Side-chain swaps in a minibinder against a DUF5655 domain-containing protein

The starting design is a three-helix minibinder of 67 residues, set against the strands and loops of a DUF5655 domain-containing protein from Bacteroidota. Every structure and effect described here is computed, and none has been confirmed by experiment.

Target sequence: MSEGEDLSAYLNGKTEYTLALFRFFIAEFSKLGDVNVRPLKSMIAIEGNHNYAHITNLGKNYIHIVFHFSQPFTDNLCFSKIAQVPGTRQFNHHLRIYHKDDLNEEVKAYMKMAVLGLERA

Starting binder: QDLSGYSRRERIFILVFEEMKKRVDGDEQDILFEVDHNFDPIYNALKDNKGLSDDEIVMEILRRLLE

Predicted structure:
Amino acid sequence: MSEGEDLSAYLNGKTEYTLALFRFFIAEFSKLGDVNVRPLKSMIAIEGNHNYAHITNLGKNYIHIVFHFSQPFTDNLCFSKIAQVPGTRQFNHHLRIYHKDDLNEEVKAYMKMAVLGLERA
Amino acid sequence: QDLSGYSRRERIFILVFEEMKKRVDGDEQDILFEVDHNFDPIYNALKDNKGLSDDEIVMEILRRLLE
């Protein structure tokens, strides 16, 4: 389970479309491993024994997701931006999901990599 | 600390992150990404202000992140 009472205030005011995307994303993530959804000050952490990803924005018709890996996976079709965090070996991999079909086999492979702690920054 | 290989933006980022780690309890990766996510709008508003030193910019970014 990834939603709780602590999330309801954060999710208040978001579109029904985006909330459905959010719930779908968490459900697909949960098929891959134990998932906790923890609201932070300005974003949502998706985690288990370690961080898997962050959701930085629930927009009108999309969710914005960031994975944190120890190398840049530049040969990809899904990331809109990959940026190294200065002074670290962390590369933040950004994508937006506008439709359920955007959560495709490539994206699910990165989700599984995050769950397994592979390439953890 | 040797920051000579980093740009001005990168040096200020690193100093802000090091100060955030001292001041905020929590998972380091959450702290790092909160800084990374919020940094550029604040930095870009301050970077060309000739009345602010780099150290003053670091402290103002910290102040806004800690609000």

The binder's second helix lies across the target's strands, with F33 at the center, Q29 and D30 toward one end, and E34, H37 and N38 beside the target loop carrying S42 and M43. Its first helix rests on another target loop, V85 to G87, and its tail reaches target K41. Each trial is compared with the best design so far, called the template.

Trial 1 makes the swap E10L in the first helix, where the glutamate rests against target P86. With E10L in place, predicted binding falls. The variant cannot be placed reliably on the target, so contacts offer no explanation.

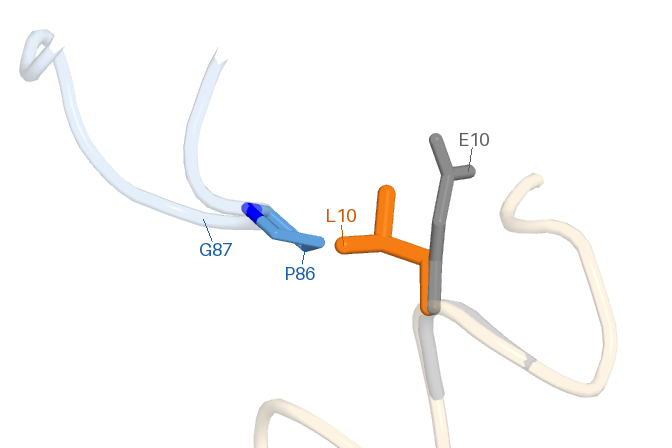
E10L laid onto the earlier pose, with the old side chain in gray, the new one in orange, and target P86 and G87 in blue. Here and below, any dashes link polar atoms that lie close in one sampled model; the text counts only contacts that most of the models share.

Trial 2 pairs F13D with E34D. F13 lies against target V85 and P86, while E34 hydrogen-bonds to target S42 and touches M43. The pair is predicted to be neutral for binding. D13 keeps P86, D34 keeps a bond to S42, and binder D36 trades its bond to target N92 for contact with V85. The shorter side chains may preserve just enough of what matters.

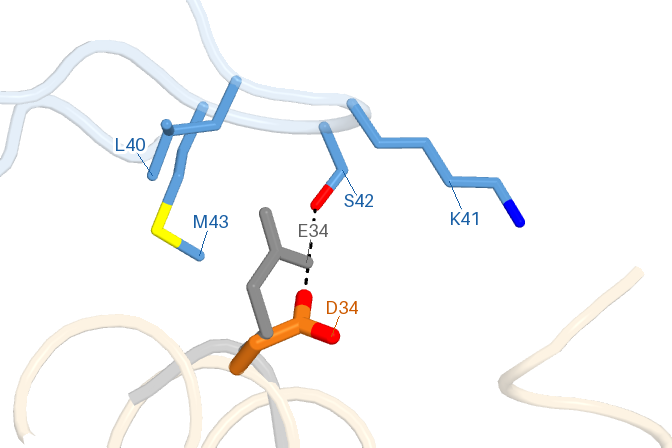
E34D beside target L40, K41, S42 and M43.

Trial 3 tries F13W, enlarging the ring that sits on target V85 and P86. Computed affinity after the swap is essentially unchanged. Tryptophan covers the same residues, while binder I14 loses touch with target G87. The extra ring area seems to find little to do.

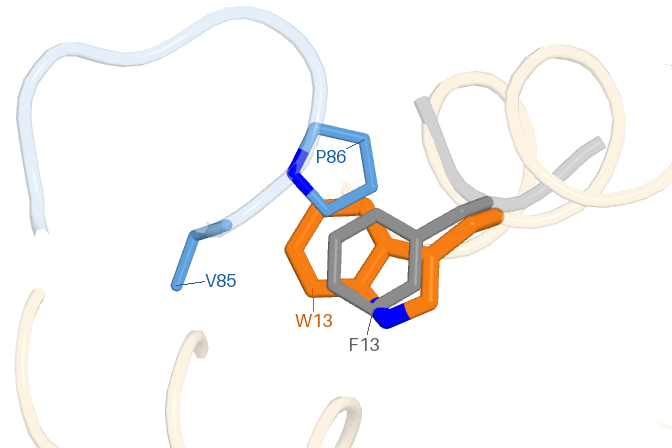
F13W beside target V85 and P86.

Trial 4 combines I14L, at a residue touching target P86 and G87, with D36K, at one hydrogen-bonded to target N92. If both are made, binding is expected to be far poorer. No dependable pose emerges. Lysine reverses the charge and cannot accept a hydrogen bond as aspartate does, a plausible cost, but either swap could be responsible.

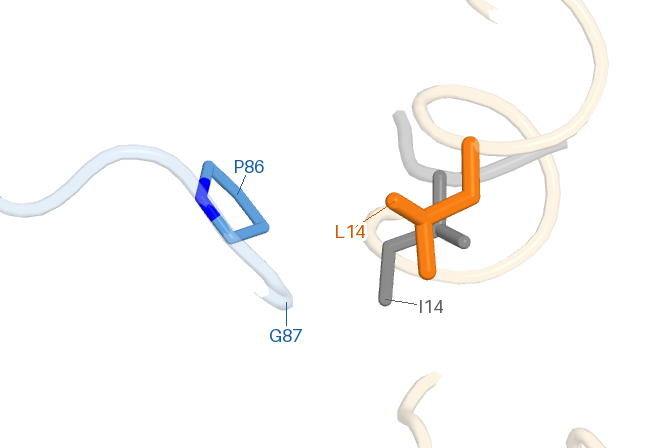
I14L beside target P86 and G87.

Trial 5 makes E34M and H37K in the second helix. E34 bonds to target S42, H37 touches target T56, and both meet M43. This binder is predicted to bind more weakly than the template. M34 retains only M43 and K37 only T56, while binder N38 and L65 lose their bonds to target S42 and K41, respectively. A looser hold on that loop is the likely cause.

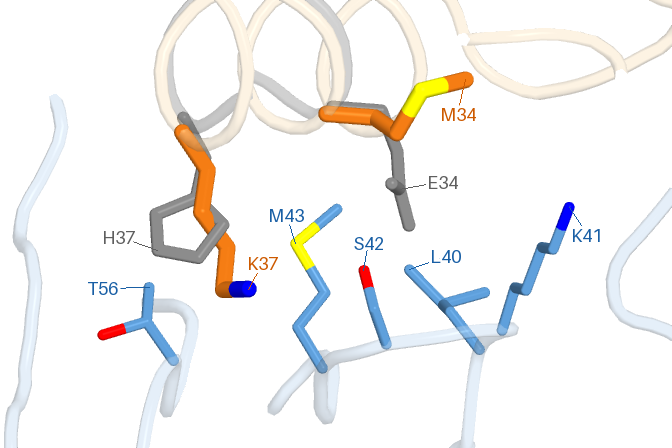
E34M and H37K with target L40 to M43 and T56.

Trial 6 places L66Y at the end of the third helix, where leucine only grazes target K41. With L66Y in place, predicted binding stays level. Y66 forms a backbone hydrogen bond to K41, and binder E34 picks up target L40, but these additions apparently count for little.

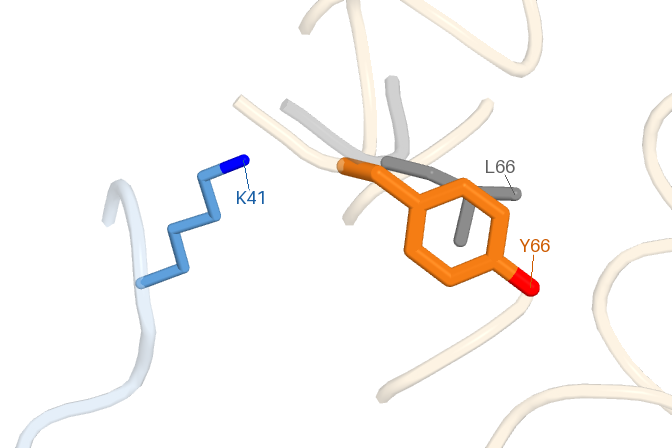
L66Y beside target K41.

Trial 7 returns to the glutamate lying on target P86, with E10Y. The swap is computed to be unfavorable for binding, and the pose is uncertain. Since both leucine and tyrosine fall short here, the glutamate's charge may be useful, though its contacts do not show why.

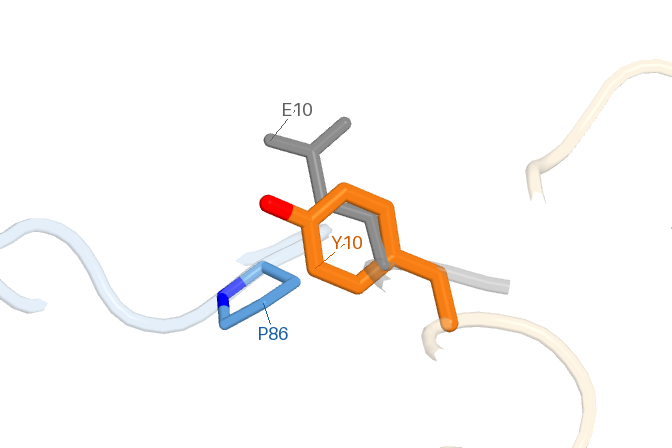
E10Y beside target P86.

Trial 8 tests I14F, where isoleucine meets target P86 and G87. Modelled affinity is about the same afterward. F14 keeps only G87. Elsewhere, binder E34 and D36 gain packing, while Q29 slips off target N51 and H68 and L65 loses its bond to target K41. The gains and losses may cancel.

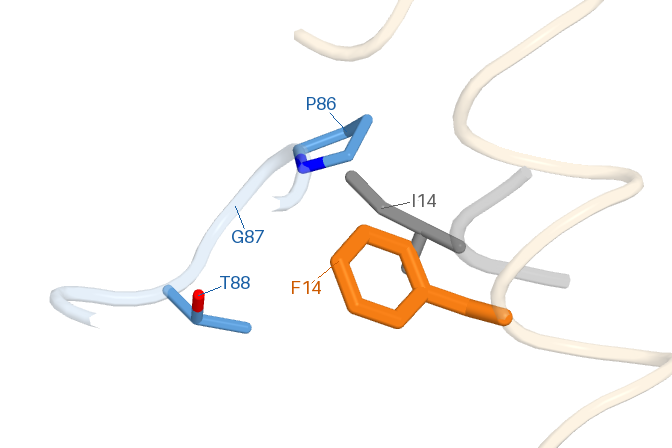
I14F beside target P86, G87 and T88.

Trial 9 joins I14K, at that same loop contact, with D30E. D30 forms a salt bridge with target R38, bonds to H54 and touches L40, with the like-charged target E47 nearby. With these swaps, binding is expected to be poorer. There is no trustworthy pose to inspect. A longer acid might misalign the polar contacts, or lysine might suit the loop badly, and the trial cannot separate the two.

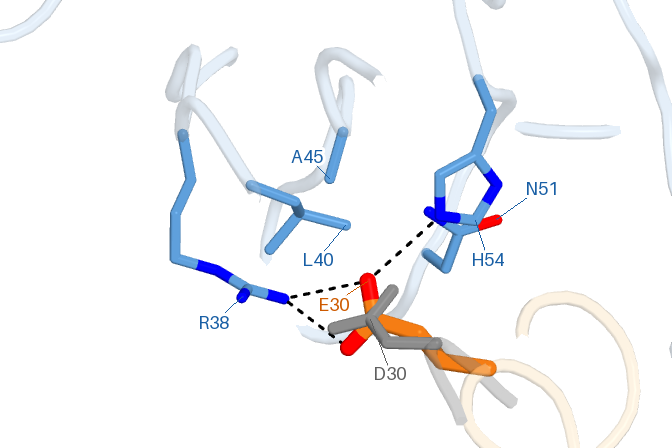
D30E among target R38, L40, A45, N51 and H54.

Trial 10 makes Q29L early in the second helix, where glutamine lies against target N51 and H68 and hydrogen-bonds to Q90. This binder is predicted to bind far more strongly than the template, and takes its place. Leucine keeps N51 and H68 and gives up the hydrogen bond. It probably covers this patch without the cost of stripping water from an amide.

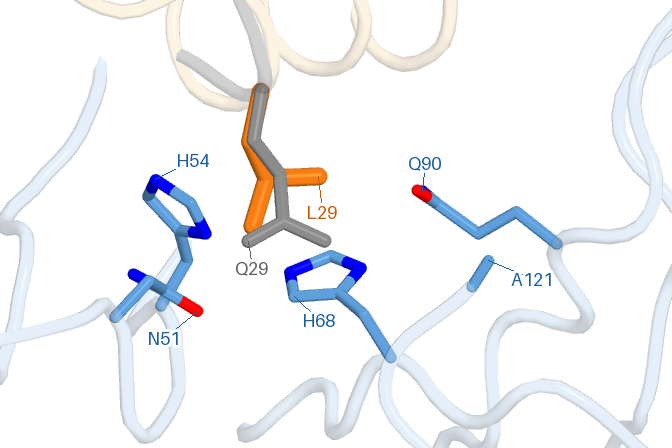
Q29L among target N51, H54, H68 and Q90.

Trial 11 introduces N38D, at an asparagine hydrogen-bonded to target S42. With N38D in place, predicted binding falls steeply. The aspartate makes no lasting contact with the target. Although similar in shape, it lacks the amide's hydrogen-bond donor and adds a negative charge one turn from binder E34, and either difference could matter.

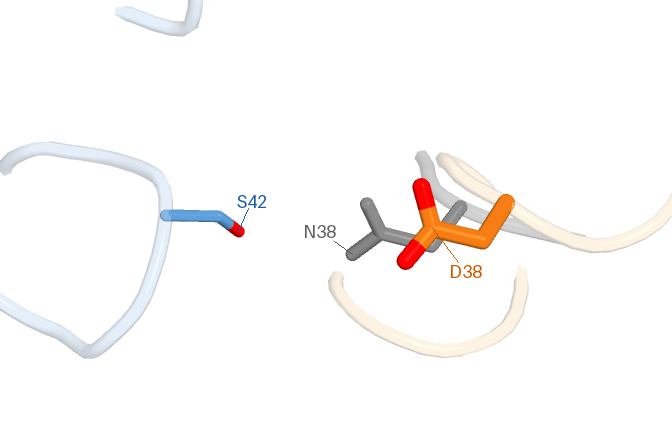
N38D beside target S42.

Trial 12 combines R9F and E34W. R9 just brushes target P86, while E34 in this template bonds to the backbone of target K41 and S42 and to the S42 side chain, and touches M43. The pair is computed to be strongly unfavorable, and leaves the pose unresolved. A bulky indole is unlikely to reproduce the glutamate's bonds, though R9F may contribute too.

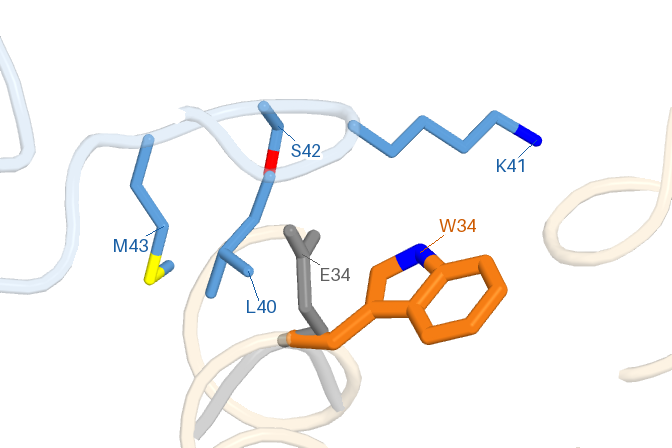
E34W laid onto the earlier pose, beside target L40 to M43.

Trial 13 makes L29F, at the leucine on target N51 and H68, together with N38Q, at the asparagine bonded to target S42. Predicted affinity is greatly reduced. F29 additionally reaches target H54 and Q90, but Q38 hardly meets S42, and binder E34 loses its bond to the target K41 backbone. Disturbance of that loop would fit the N38D result, although the larger ring may also be at fault.

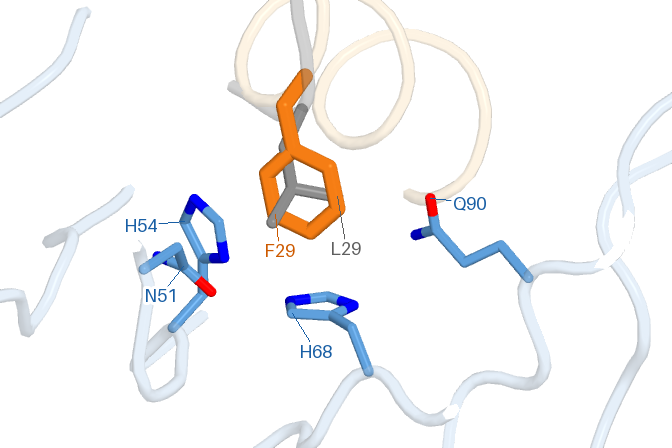
L29F among target N51, H54, H68 and Q90.

Trial 14 changes the binder's terminal residue with E67Y, where the template has only glancing contact with target K41. If this swap is made, binding is expected to be poorer. Tyrosine touches K41 just as lightly, so the contacts leave the result unexplained. A loose attraction between acid and lysine may have been lost.

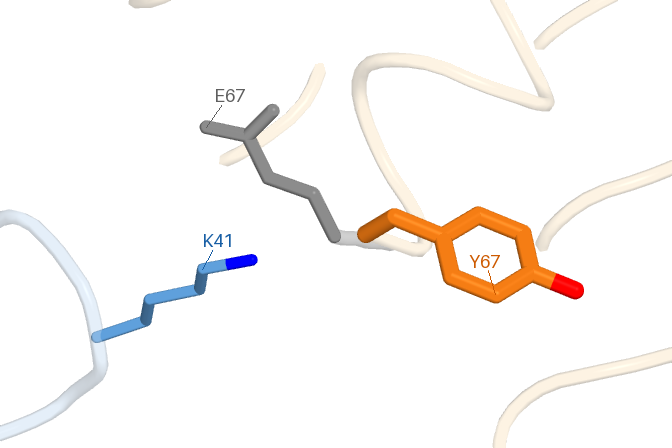
E67Y beside target K41.

Trial 15 puts D27P in the loop before the second helix, where aspartate has no persistent target contact. This binder is modelled to bind more strongly, and becomes the template, carrying Q29L with it. Proline only skims target R38, so the benefit is probably indirect. Its ring restricts the backbone and may steady the start of the helix.

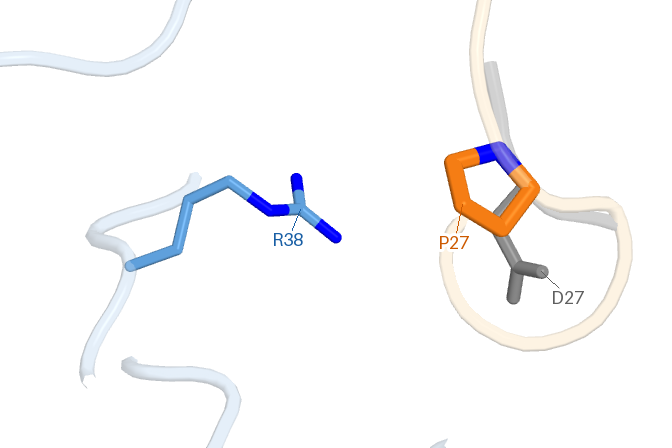
D27P beside target R38.

Trial 16 pairs F33E with L62A. F33 sits against target M43, H54, T56, V66, H68 and N92, whereas L62, in the third helix, has no regular partner on the target. The pair is predicted to be favorable, and both swaps enter the template. E33 still lies against M43, H54 and H68, and now hydrogen-bonds to target H68, Q90 and N92. Binder L29 gains target H54, E34 packs against target K41, and H37 bonds to the target T56 backbone, while L65 loses its bond to K41. The largely polar surroundings plausibly suit a carboxylate. A62 stays out of the interface, but an indirect contribution cannot be excluded.

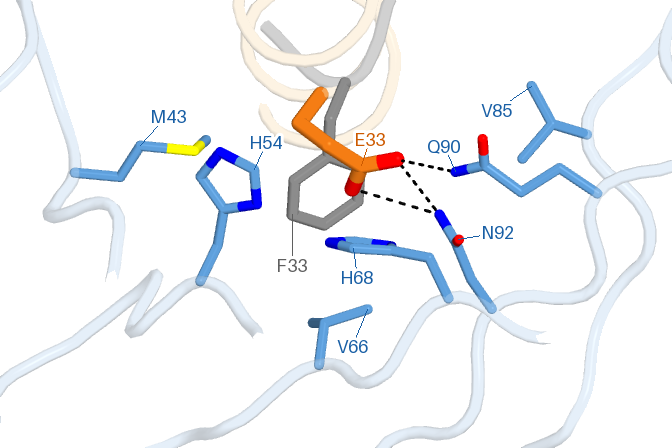
F33E among target M43, H54, V66, H68, V85, Q90 and N92.

Trial 17 applies E33V to the glutamate now bonded to target H68, Q90 and N92. Computed affinity after the swap is reduced. Valine keeps the packing against target M43, H54 and H68, and binder E34 gains target L40, but the hydrogen bonds at position 33 disappear. This suggests that the glutamate's polar tip matters beyond simply filling space.

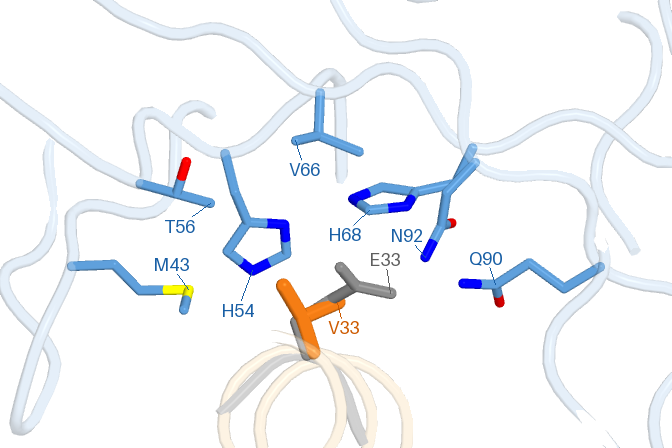
E33V among target M43, H54, H68, Q90 and N92.

Trial 18 makes E34M alone, at the glutamate that bonds to target K41 and S42 and lies against M43. Binding is expected to be far poorer. The binder shifts, and M34 holds no stable contact. Binder L29 loses target H54, while H37 and N38 lose their bonds to target T56 and S42. The carboxylate appears to anchor the helix and keep its neighbors in register.

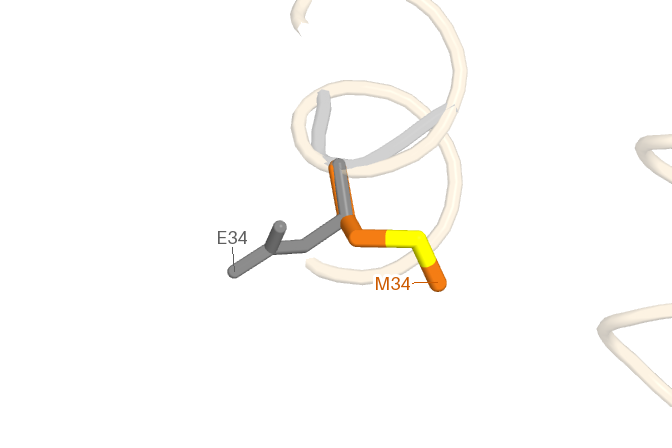
E34M, with the old binder laid onto the new pose and no target residue near enough to draw.

Trial 19 combines E33M and H37K. E33 bonds to target H68, Q90 and N92, and H37 rests on target M43 and T56 and bonds to the T56 backbone. This binder is predicted to bind far more weakly than the template. It adopts a different pose, with M33 against target E105 and A109 and K37 lacking a steady partner. Removing both sets of polar contacts probably leaves too little to specify the original site.

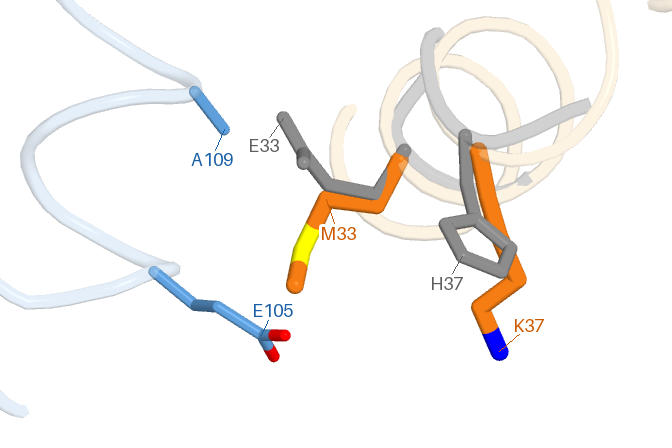
E33M and H37K, with the old binder laid onto the new pose and target E105 and A109 drawn.

The best design overall is the template from trial 16, carrying D27P, Q29L, F33E and L62A. It is predicted to bind far better than the start, and its interface is modelled with confidence.

Final binder: QDLSGYSRRERIFILVFEEMKKRVDGPELDILEEVDHNFDPIYNALKDNKGLSDDEIVMEIARRLLE

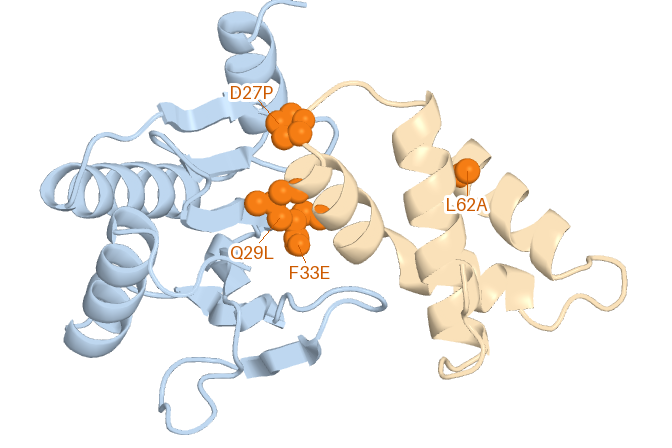
The final complex, with the target in pale blue, the binder in pale orange, and side chains that differ from the start as orange spheres.

Against this target, the predictions favor a largely polar second helix with a well-placed leucine at position 29, over target N51, H54 and H68. They favor glutamate at 33, bonding to target H68, Q90 and N92, and an acid at 34 with asparagine at 38 to hold the target loop around S42. Proline suits position 27, just ahead of the helix. The best design also keeps D30 against target R38, D36 against target N92 and H37 against target T56, although these were changed only in pairs and their separate worth is uncertain.

The predictions tolerate some variation at binder positions 13, 14 and 66, with no gain from larger aromatic side chains there. They argue against replacing the glutamates at 10 and 67 with the uncharged side chains tried, against aspartate at 38, and against trading the acids at 33 and 34 for hydrophobic residues.